The binder covers a mostly helical surface of a bacterial carboxymuconolactone decarboxylase-like domain-containing protein. This surface takes in the target's arginine-rich N-terminal helix and nearby helices that mix nonpolar and basic side chains.

Target sequence: MLRWIARRRLAAFERAFGYDTAYMREMLDASWTGFMRFAAVAKMAQHREGVPLDAWYAAKLSATVAEDCGPCTQLVVKMAEADGVSATVLRGILEGDDRAMGPDAALAQRFTRATLAHHLEAATLRAQIIARWGERGVVSLALVIAASRVFPTVKYALGHGKTCSRIRIGNIETRPALAPVAV

Starting minibinder, 92 residues: SDRLSSAFAGELEPGDRDDLIDSLRDEGDDALADAVRDMSDADLERAVAAANKEFDKVYNNMDDSTDEGYREGERLLKKAFRKEAGLDHLFN

Predicted starting complex, target first:
């Protein structure tokens, strides 16, 4: 019965977000314990504390784009839309348009990219994050950056990977302008 | 996810009953499978809603590192289902 409820929850998630959960269903069938550990990362990926919504989604979306997963990127856009992030901000994040996304989202995106690239500027940007949102805010961003990479990585490892191409925001399509980050 | 819990509380989809029956037979729980086959849609929806509400409690507290912990989780979930369905006589 546990697996049946888990499968129904995945089906509901799939309907709500238009996201193919085939790799998650394969994981559930192969390893209950593995699926349970994976589900715990979903809780980590949803942790937001002390950070504005636009900034938090800028980090989440930018970390996801860095992993070159089209369906994962589309999923994060739909989550952000459901949470009330504007189409202008989401387009700005995907296109790297600081004016469209706003200063909080722009800071969080730069911090995310510098963190993933191990760029020297990460230390300066971390200090700005702490000055603006405190130590809770930088922990919140660190967790969402790390957790957002788990889903596309597991999906690719299970043979369900799909590259990023066109992303829909409401009735508008765009392409992510920011290339995957190399270390 | 908390959002998935809310979405799951909706009506049964076509094929959900048959999938549950098949799952219970694969586990060897033919008594509960027969009960599910014979339940009204309304009774099944209430029993499923009770099991779904209990799922988060079981999930957060079960020892999934052992077969005994997994079996206890299944027992608690089926207990909530049977209680709401009025199937306590299958409970031993």
């Amino acid at each position: 019965m546990l697996r049946w409820i888990a499968r129904r929850r995945l089906a509901a998630f799939e309907r709500a977000f238009g996201y193919d959960t085939a790799y998650m269903r394969e994981m559930l069938d192969a390893s209950w314990t593995g699926f349970m550990r994976f589900a715990a990362v979903a809780k980590m990926a949803q942790h937001r504390e002390g950070v504005p919504l636009d900034a938090w989604y800028a980090a989440k979306l930018s970390a996801t784009v860095a992993e070159d997963c089209g369906p994962c990127t589309q999923l994060v856009v739909k989550m952000a839309e459901a949470d009330g992030v504007s189409a202008t901000v989401l387009r700005g994040i995907l296109e790297g348009d600081d004016r469209a996304m706003g200063p909080d989202a722009a800071l969080a995106q730069r911090f995310t990219r510098a963190t993933l690239a191990h760029h020297l500027e990460a230390a300066t940007l971390r200090a700005q994050i702490i000055a603006r949102w405190g130590e809770r805010g930088v922990v919140s961003l660190a967790l969402v950056i790390a957790a957002s990479r788990v889903f596309p990585t597991v999906k690719y490892a299970l043979g369900h990977g799909k590259t990023c191409s066109r992303i829909r925001i409401g009735n508008i399509e765009t392409r992510p302008a920011l290339a995957p980050v190399a270390v | 996810s908390d959002r998935l819990s809310s979405a799951f509380a909706g009506e049964l989809e076509p094929g959900d009953r048959d999938d549950l029956i098949d799952s219970l037979r694969d586990e060897g729980d033919d008594a509960l499978a027969d009960a599910v086959r014979d339940m009204s849609d309304a009774d099944l929806e209430r029993a499923v809603a009770a099991a779904n509400k209990e799922f988060d409690k079981v999930y957060n507290n079960m020892d999934d590192s052992t077969d005994e912990g997994y079996r206890e989780g299944e027992r608690l979930l089926k207990k909530a289902f049977r209680k709401e369905a009025g199937l306590d006589h299958l409970f031993n």

All structures and effects on binding here are a prediction model's estimates, presumably sensible but unmeasured. Each candidate is made from the working design, the best so far, and compared with it.

What does Asp19→Arg do in the binder's first helix? It is predicted to be neutral. Either side chain only grazes target Trp4, so the charge reversal has little to act on locally. The start remains the working design.

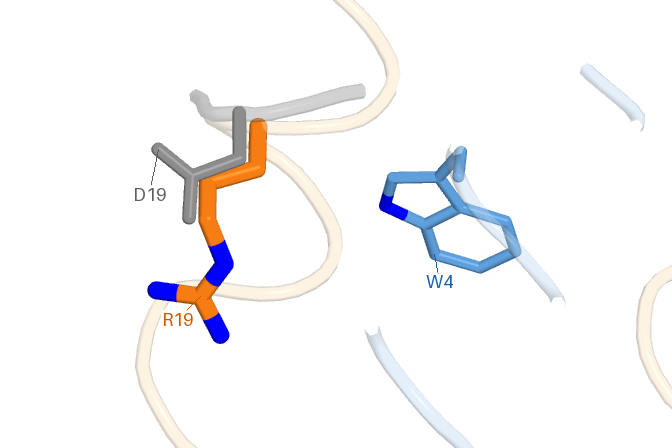
Asp19→Arg beside target Trp4, with the old side chain gray, the new one orange and target residues blue. Only one of the repeated predictions is pictured each time, with dashes for its possible hydrogen bonds; the text follows the consensus of the predictions, so the two can differ.

How do Tyr70→Val and Glu74→Phe fare together in helix 4? The candidate underperforms in silico. Binder Tyr70 lies against target Leu2 and Trp32 and hydrogen-bonds to Arg3, whereas valine hardly reaches Trp32. Phe74 touches target Leu2 and Trp32 but cannot make glutamate's hydrogen bonds to the backbone of Met1 and Leu2. Either loss could be responsible.

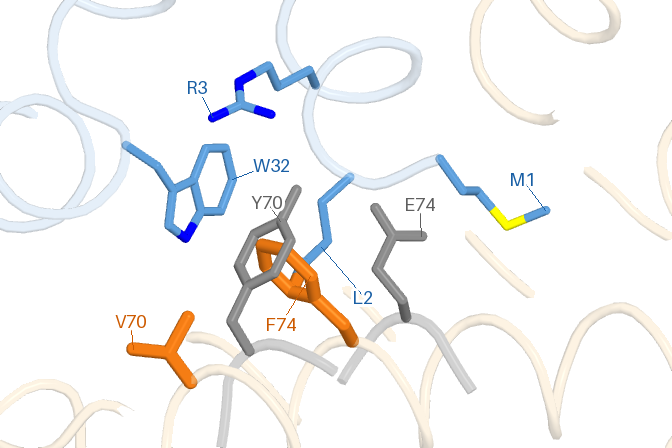
Tyr70→Val and Glu74→Phe with target Met1, Leu2, Arg3 and Trp32.

What about Phe8→Tyr in the N-terminal loop with Tyr59→Asp in helix 3? The predicted effect is neutral. The new tyrosine still rests on target Arg9, though no longer on Arg8. Asp59 keeps target Met36 and trades contact with Ala39 for a salt bridge to Lys43, possibly an even exchange.

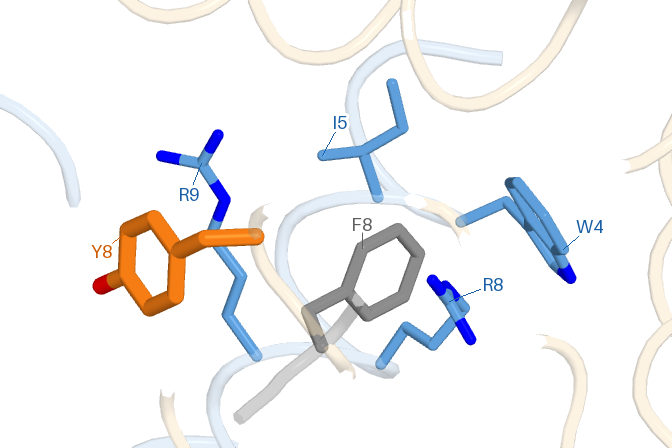
Phe8→Tyr with target Trp4, Ile5, Arg8 and Arg9.

Does Asn52→Thr in helix 3 matter? It comes out neutral in silico. Asparagine hydrogen-bonds to target Arg9, while threonine only brushes Arg9 and Ile5, so that bonding appears dispensable.

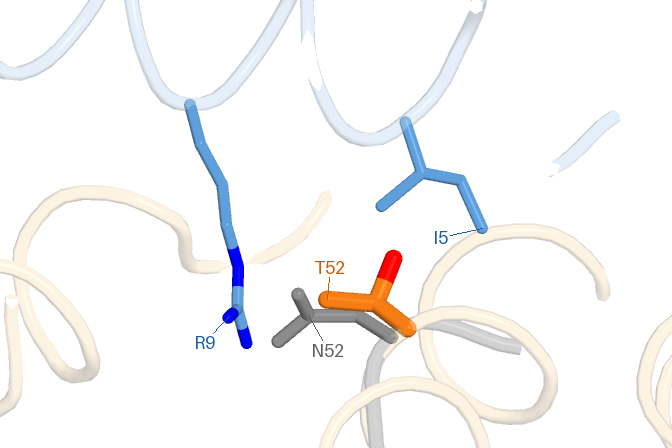
Asn52→Thr near target Ile5 and Arg9.

What follows from Glu74→Gln? This mutation is predicted to be neutral. Glutamine packs less against target Met1 but preserves the hydrogen bonds to the backbone of Met1 and Leu2, suggesting that the negative charge is unnecessary.

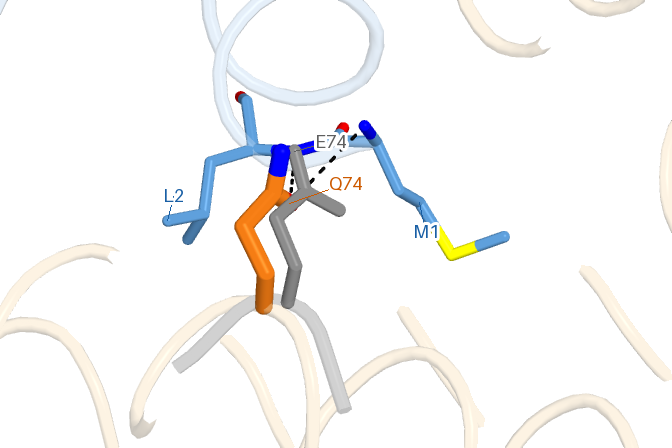
Glu74→Gln beside target Met1 and Leu2.

How does the N-terminal loop take Phe8→Gly with Glu13→Trp? The pair is neutral in the prediction. Glycine gives up the ring's packing against target Arg8 and Arg9 and makes a backbone hydrogen bond to Arg8. Tryptophan replaces a salt bridge to target Arg15 with packing along Ala11, Ala12 and Arg15. Gains may offset losses.

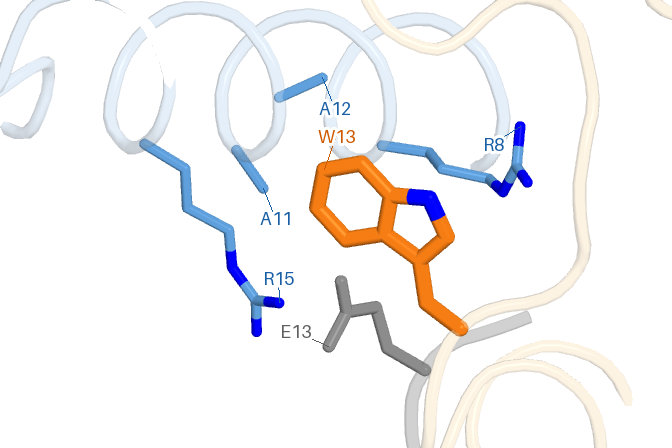
Glu13→Trp with target Arg8, Ala11, Ala12 and Arg15.

And Tyr59→Met? The candidate draws level with the working design in silico. Tyrosine touches target Met36 and Ala39, while the flexible methionine touches Met36 and Trp32, exchanging one nonpolar contact for another.

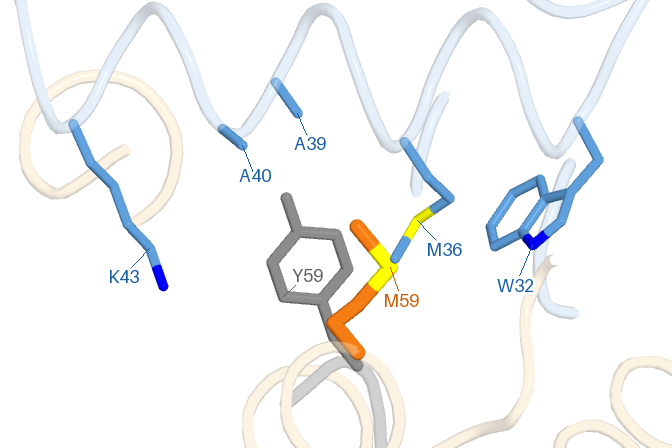
Tyr59→Met with target Trp32, Met36, Ala39, Ala40 and Lys43.

What happens when Asp19→Ser accompanies Asp64→Leu, in the loop between helices 3 and 4? This candidate outperforms the start in silico and becomes the working design. Ser19 hydrogen-bonds to target Trp4, which aspartate only grazed. Binder Asp64 had a salt bridge to target Arg37 and a backbone hydrogen bond to Thr33. Leucine instead nestles against target Leu2, Trp32 and Met36, with a backbone hydrogen bond to Trp32. Covering this nonpolar patch plausibly helps, but neither mutation is tested alone, so the credit cannot be assigned.

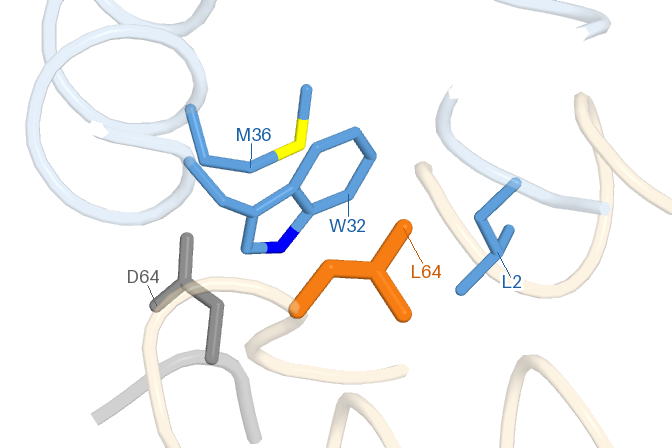
Asp64→Leu with target Leu2, Trp32 and Met36, the old binder overlaid on the new pose.

What is the effect of Arg3→Phe in the binder's N-terminal loop? It is predicted to be beneficial and joins the working design. Arginine formed a salt bridge with target Asp83, whereas phenylalanine sits among target Leu10, Phe13, Met24, Phe35, Phe38, Ala39 and Ala42. Such a hydrophobic pocket suits an aromatic ring far more than a charged group, and filling it probably explains the gain. Neighboring binder Leu4 also picks up packing against target Ala6 and Phe35 and a backbone hydrogen bond to Arg9.

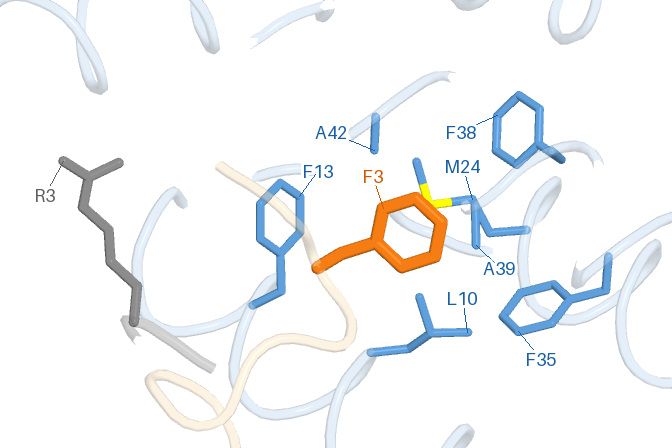
Arg3→Phe among target Leu10, Phe13, Met24, Phe35 and Phe38, the old binder overlaid on the new pose.

Does Ala9→Met, further along that loop, change anything? The prediction is neutral. Alanine makes a backbone hydrogen bond to target Arg8, while methionine lies along Arg8 and Arg9. Binder Ser5 and Phe8 lose contacts with target Arg9, perhaps canceling the added packing.

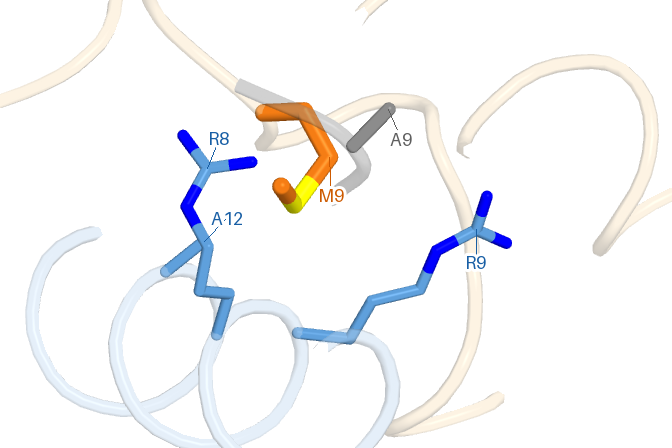
Ala9→Met with target Arg8, Arg9 and Ala12.

How about Ser6→Glu in the same loop? It too is predicted to be neutral. Like serine, glutamate merely skims target Arg9, forming no salt bridge despite their opposite charges.

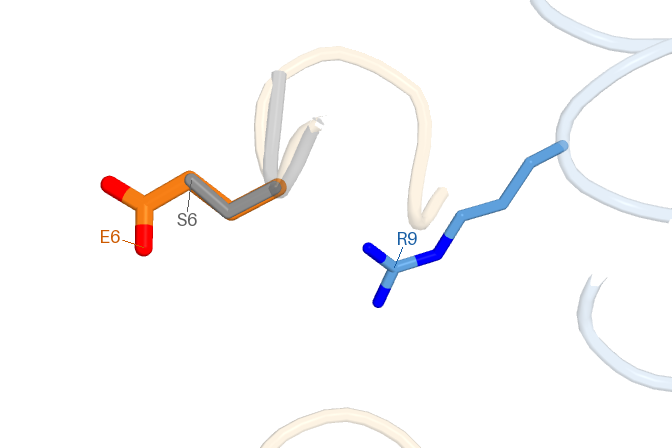
Ser6→Glu near target Arg9.

Where does Asp56→Pro in helix 3 leave the design? It is predicted to be deleterious. A salt bridge to target Arg9 gives way to simple packing, and binder Ser5 and Ala9 lose backbone hydrogen bonds to the target, although Ser6 gains one. The cost may come from the missing charge pair, from proline's tendency to disrupt helices, or from both.

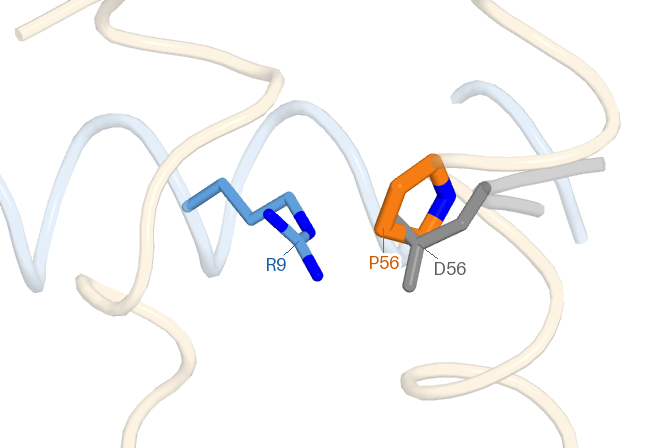
Asp56→Pro beside target Arg9.

What do Ser1→Leu and Glu11→Asp do in the N-terminal loop? Together they are neutral in silico. Leucine keeps serine's contact with target Phe17 and reaches Met79, but the backbone hydrogen bond to Gln46 goes. Binder position 11 bonds to target Arg8 through backbone either way, so side-chain length may matter little there.

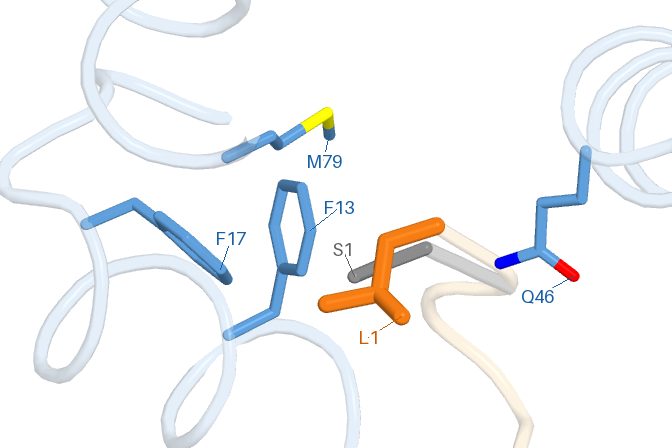
Ser1→Leu with target Phe13, Phe17, Gln46 and Met79.

How does Ser65→Asn, in the loop before helix 4, combine with Glu74→Phe? In silico, the pair underperforms the working design. Binder position 65 shifts its packing and hydrogen bonding from target Thr33 to Arg37. Phe74 loses glutamate's bonds to target Met1 and Leu2 and scarcely touches them, while binder Leu20 and Lys78 also let go of Met1. Both candidates carrying Phe74 fall behind, which casts suspicion on it without isolating it.

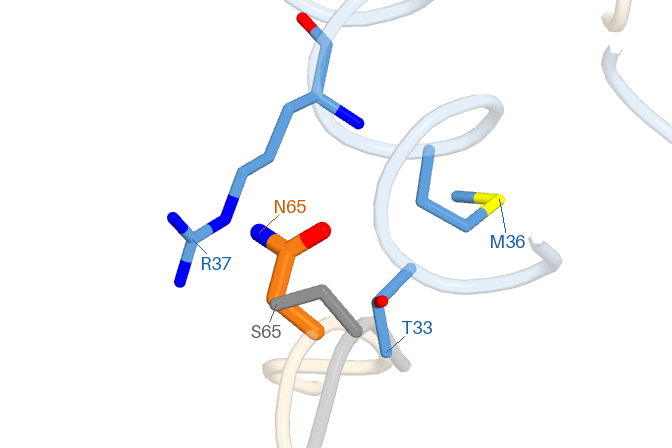
Ser65→Asn with target Thr33, Met36 and Arg37.

Does nearby Asp63→Ser make a difference? Its predicted effect is neutral. Neither residue makes lasting contact with the target, and binder Ser65 releases target Thr33 at no apparent cost.

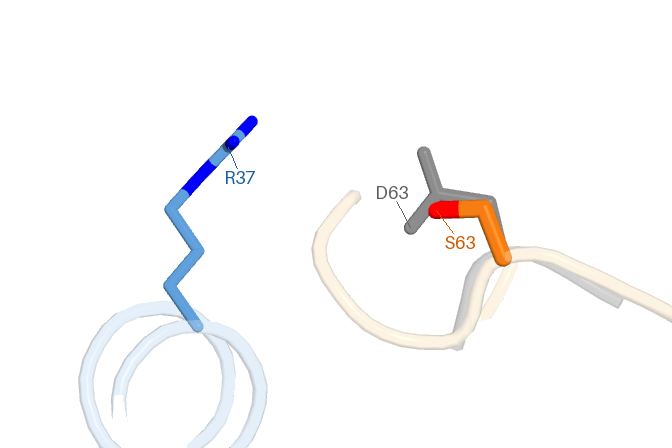
Asp63→Ser with target Arg37.

What comes of Gly73→Met in helix 4? The mutation is predicted to be deleterious. Methionine presses against target Leu2, which glycine hardly reached, while binder Asn52 and Ser65 lose backbone hydrogen bonds to target Arg9 and Thr33, respectively. The added bulk may nudge the binder out of place, though the contacts do not settle the cause.

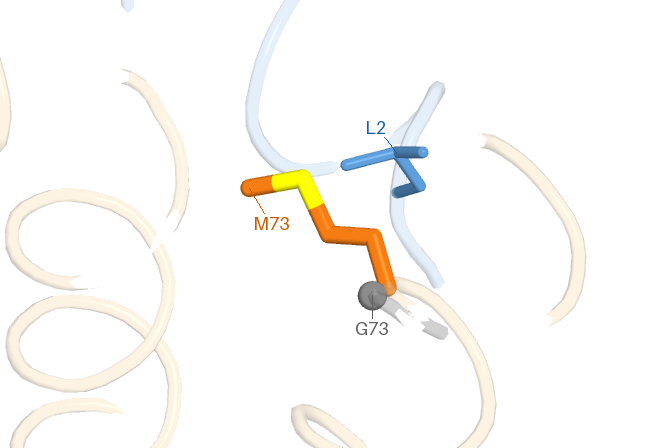
Gly73→Met beside target Leu2.

How does Glu27→Val in helix 1 compare? It is neutral in silico. Glutamate hydrogen-bonds to the backbone of target Met1 and valine makes no consistent contact, so this bond seems expendable.

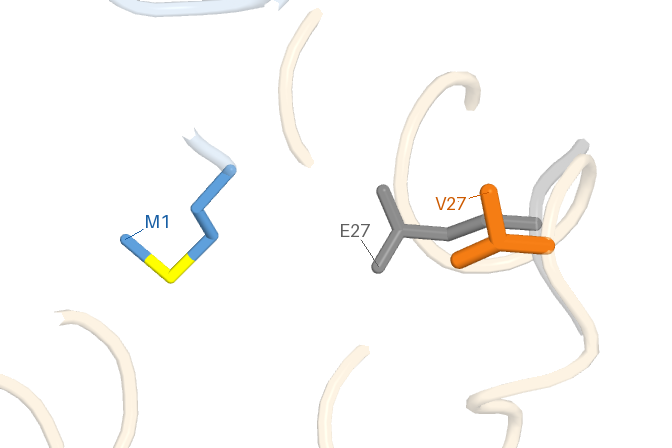
Glu27→Val with target Met1.

The best design overall carries Arg3→Phe, Asp19→Ser and Asp64→Leu, and it outperforms the start in silico by a wide margin, with a confidently predicted interface.

Its sequence: SDFLSSAFAGELEPGDRDSLIDSLRDEGDDALADAVRDMSDADLERAVAAANKEFDKVYNNMDLSTDEGYREGERLLKKAFRKEAGLDHLFN

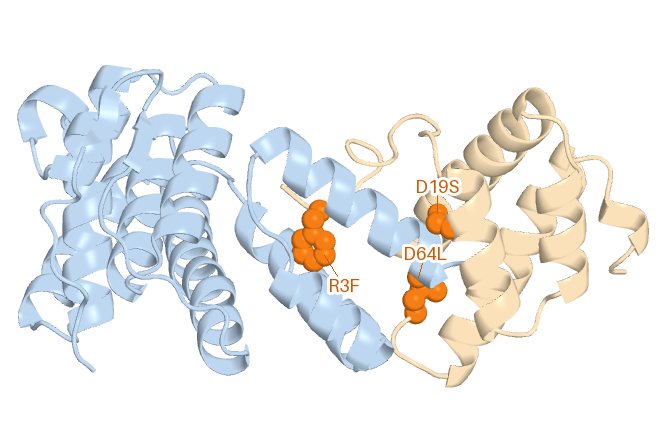
The whole complex, with the target pale blue, the binder pale orange and side chains that differ from the start as orange spheres.

What, then, does this target want from a binder? The predictions most clearly favor a large nonpolar side chain, here phenylalanine, at binder position 3, filling the pocket around target Phe13, Phe35 and Phe38. They also favor, as a pair, leucine at 64 against target Trp32 and Met36 and serine at 19 bonded to target Trp4.

Elsewhere they favor keeping glutamate or glutamine at binder position 74 to hydrogen-bond with the target's N-terminal backbone, aspartate at 56 opposite target Arg9, and possibly tyrosine at 70 against target Leu2 and Trp32. Binder positions 6, 9, 27, 52, 59 and 63 tolerate the replacements tried. The predictions argue against proline at 56, a bulky residue such as methionine at 73 and, less certainly, phenylalanine at 74.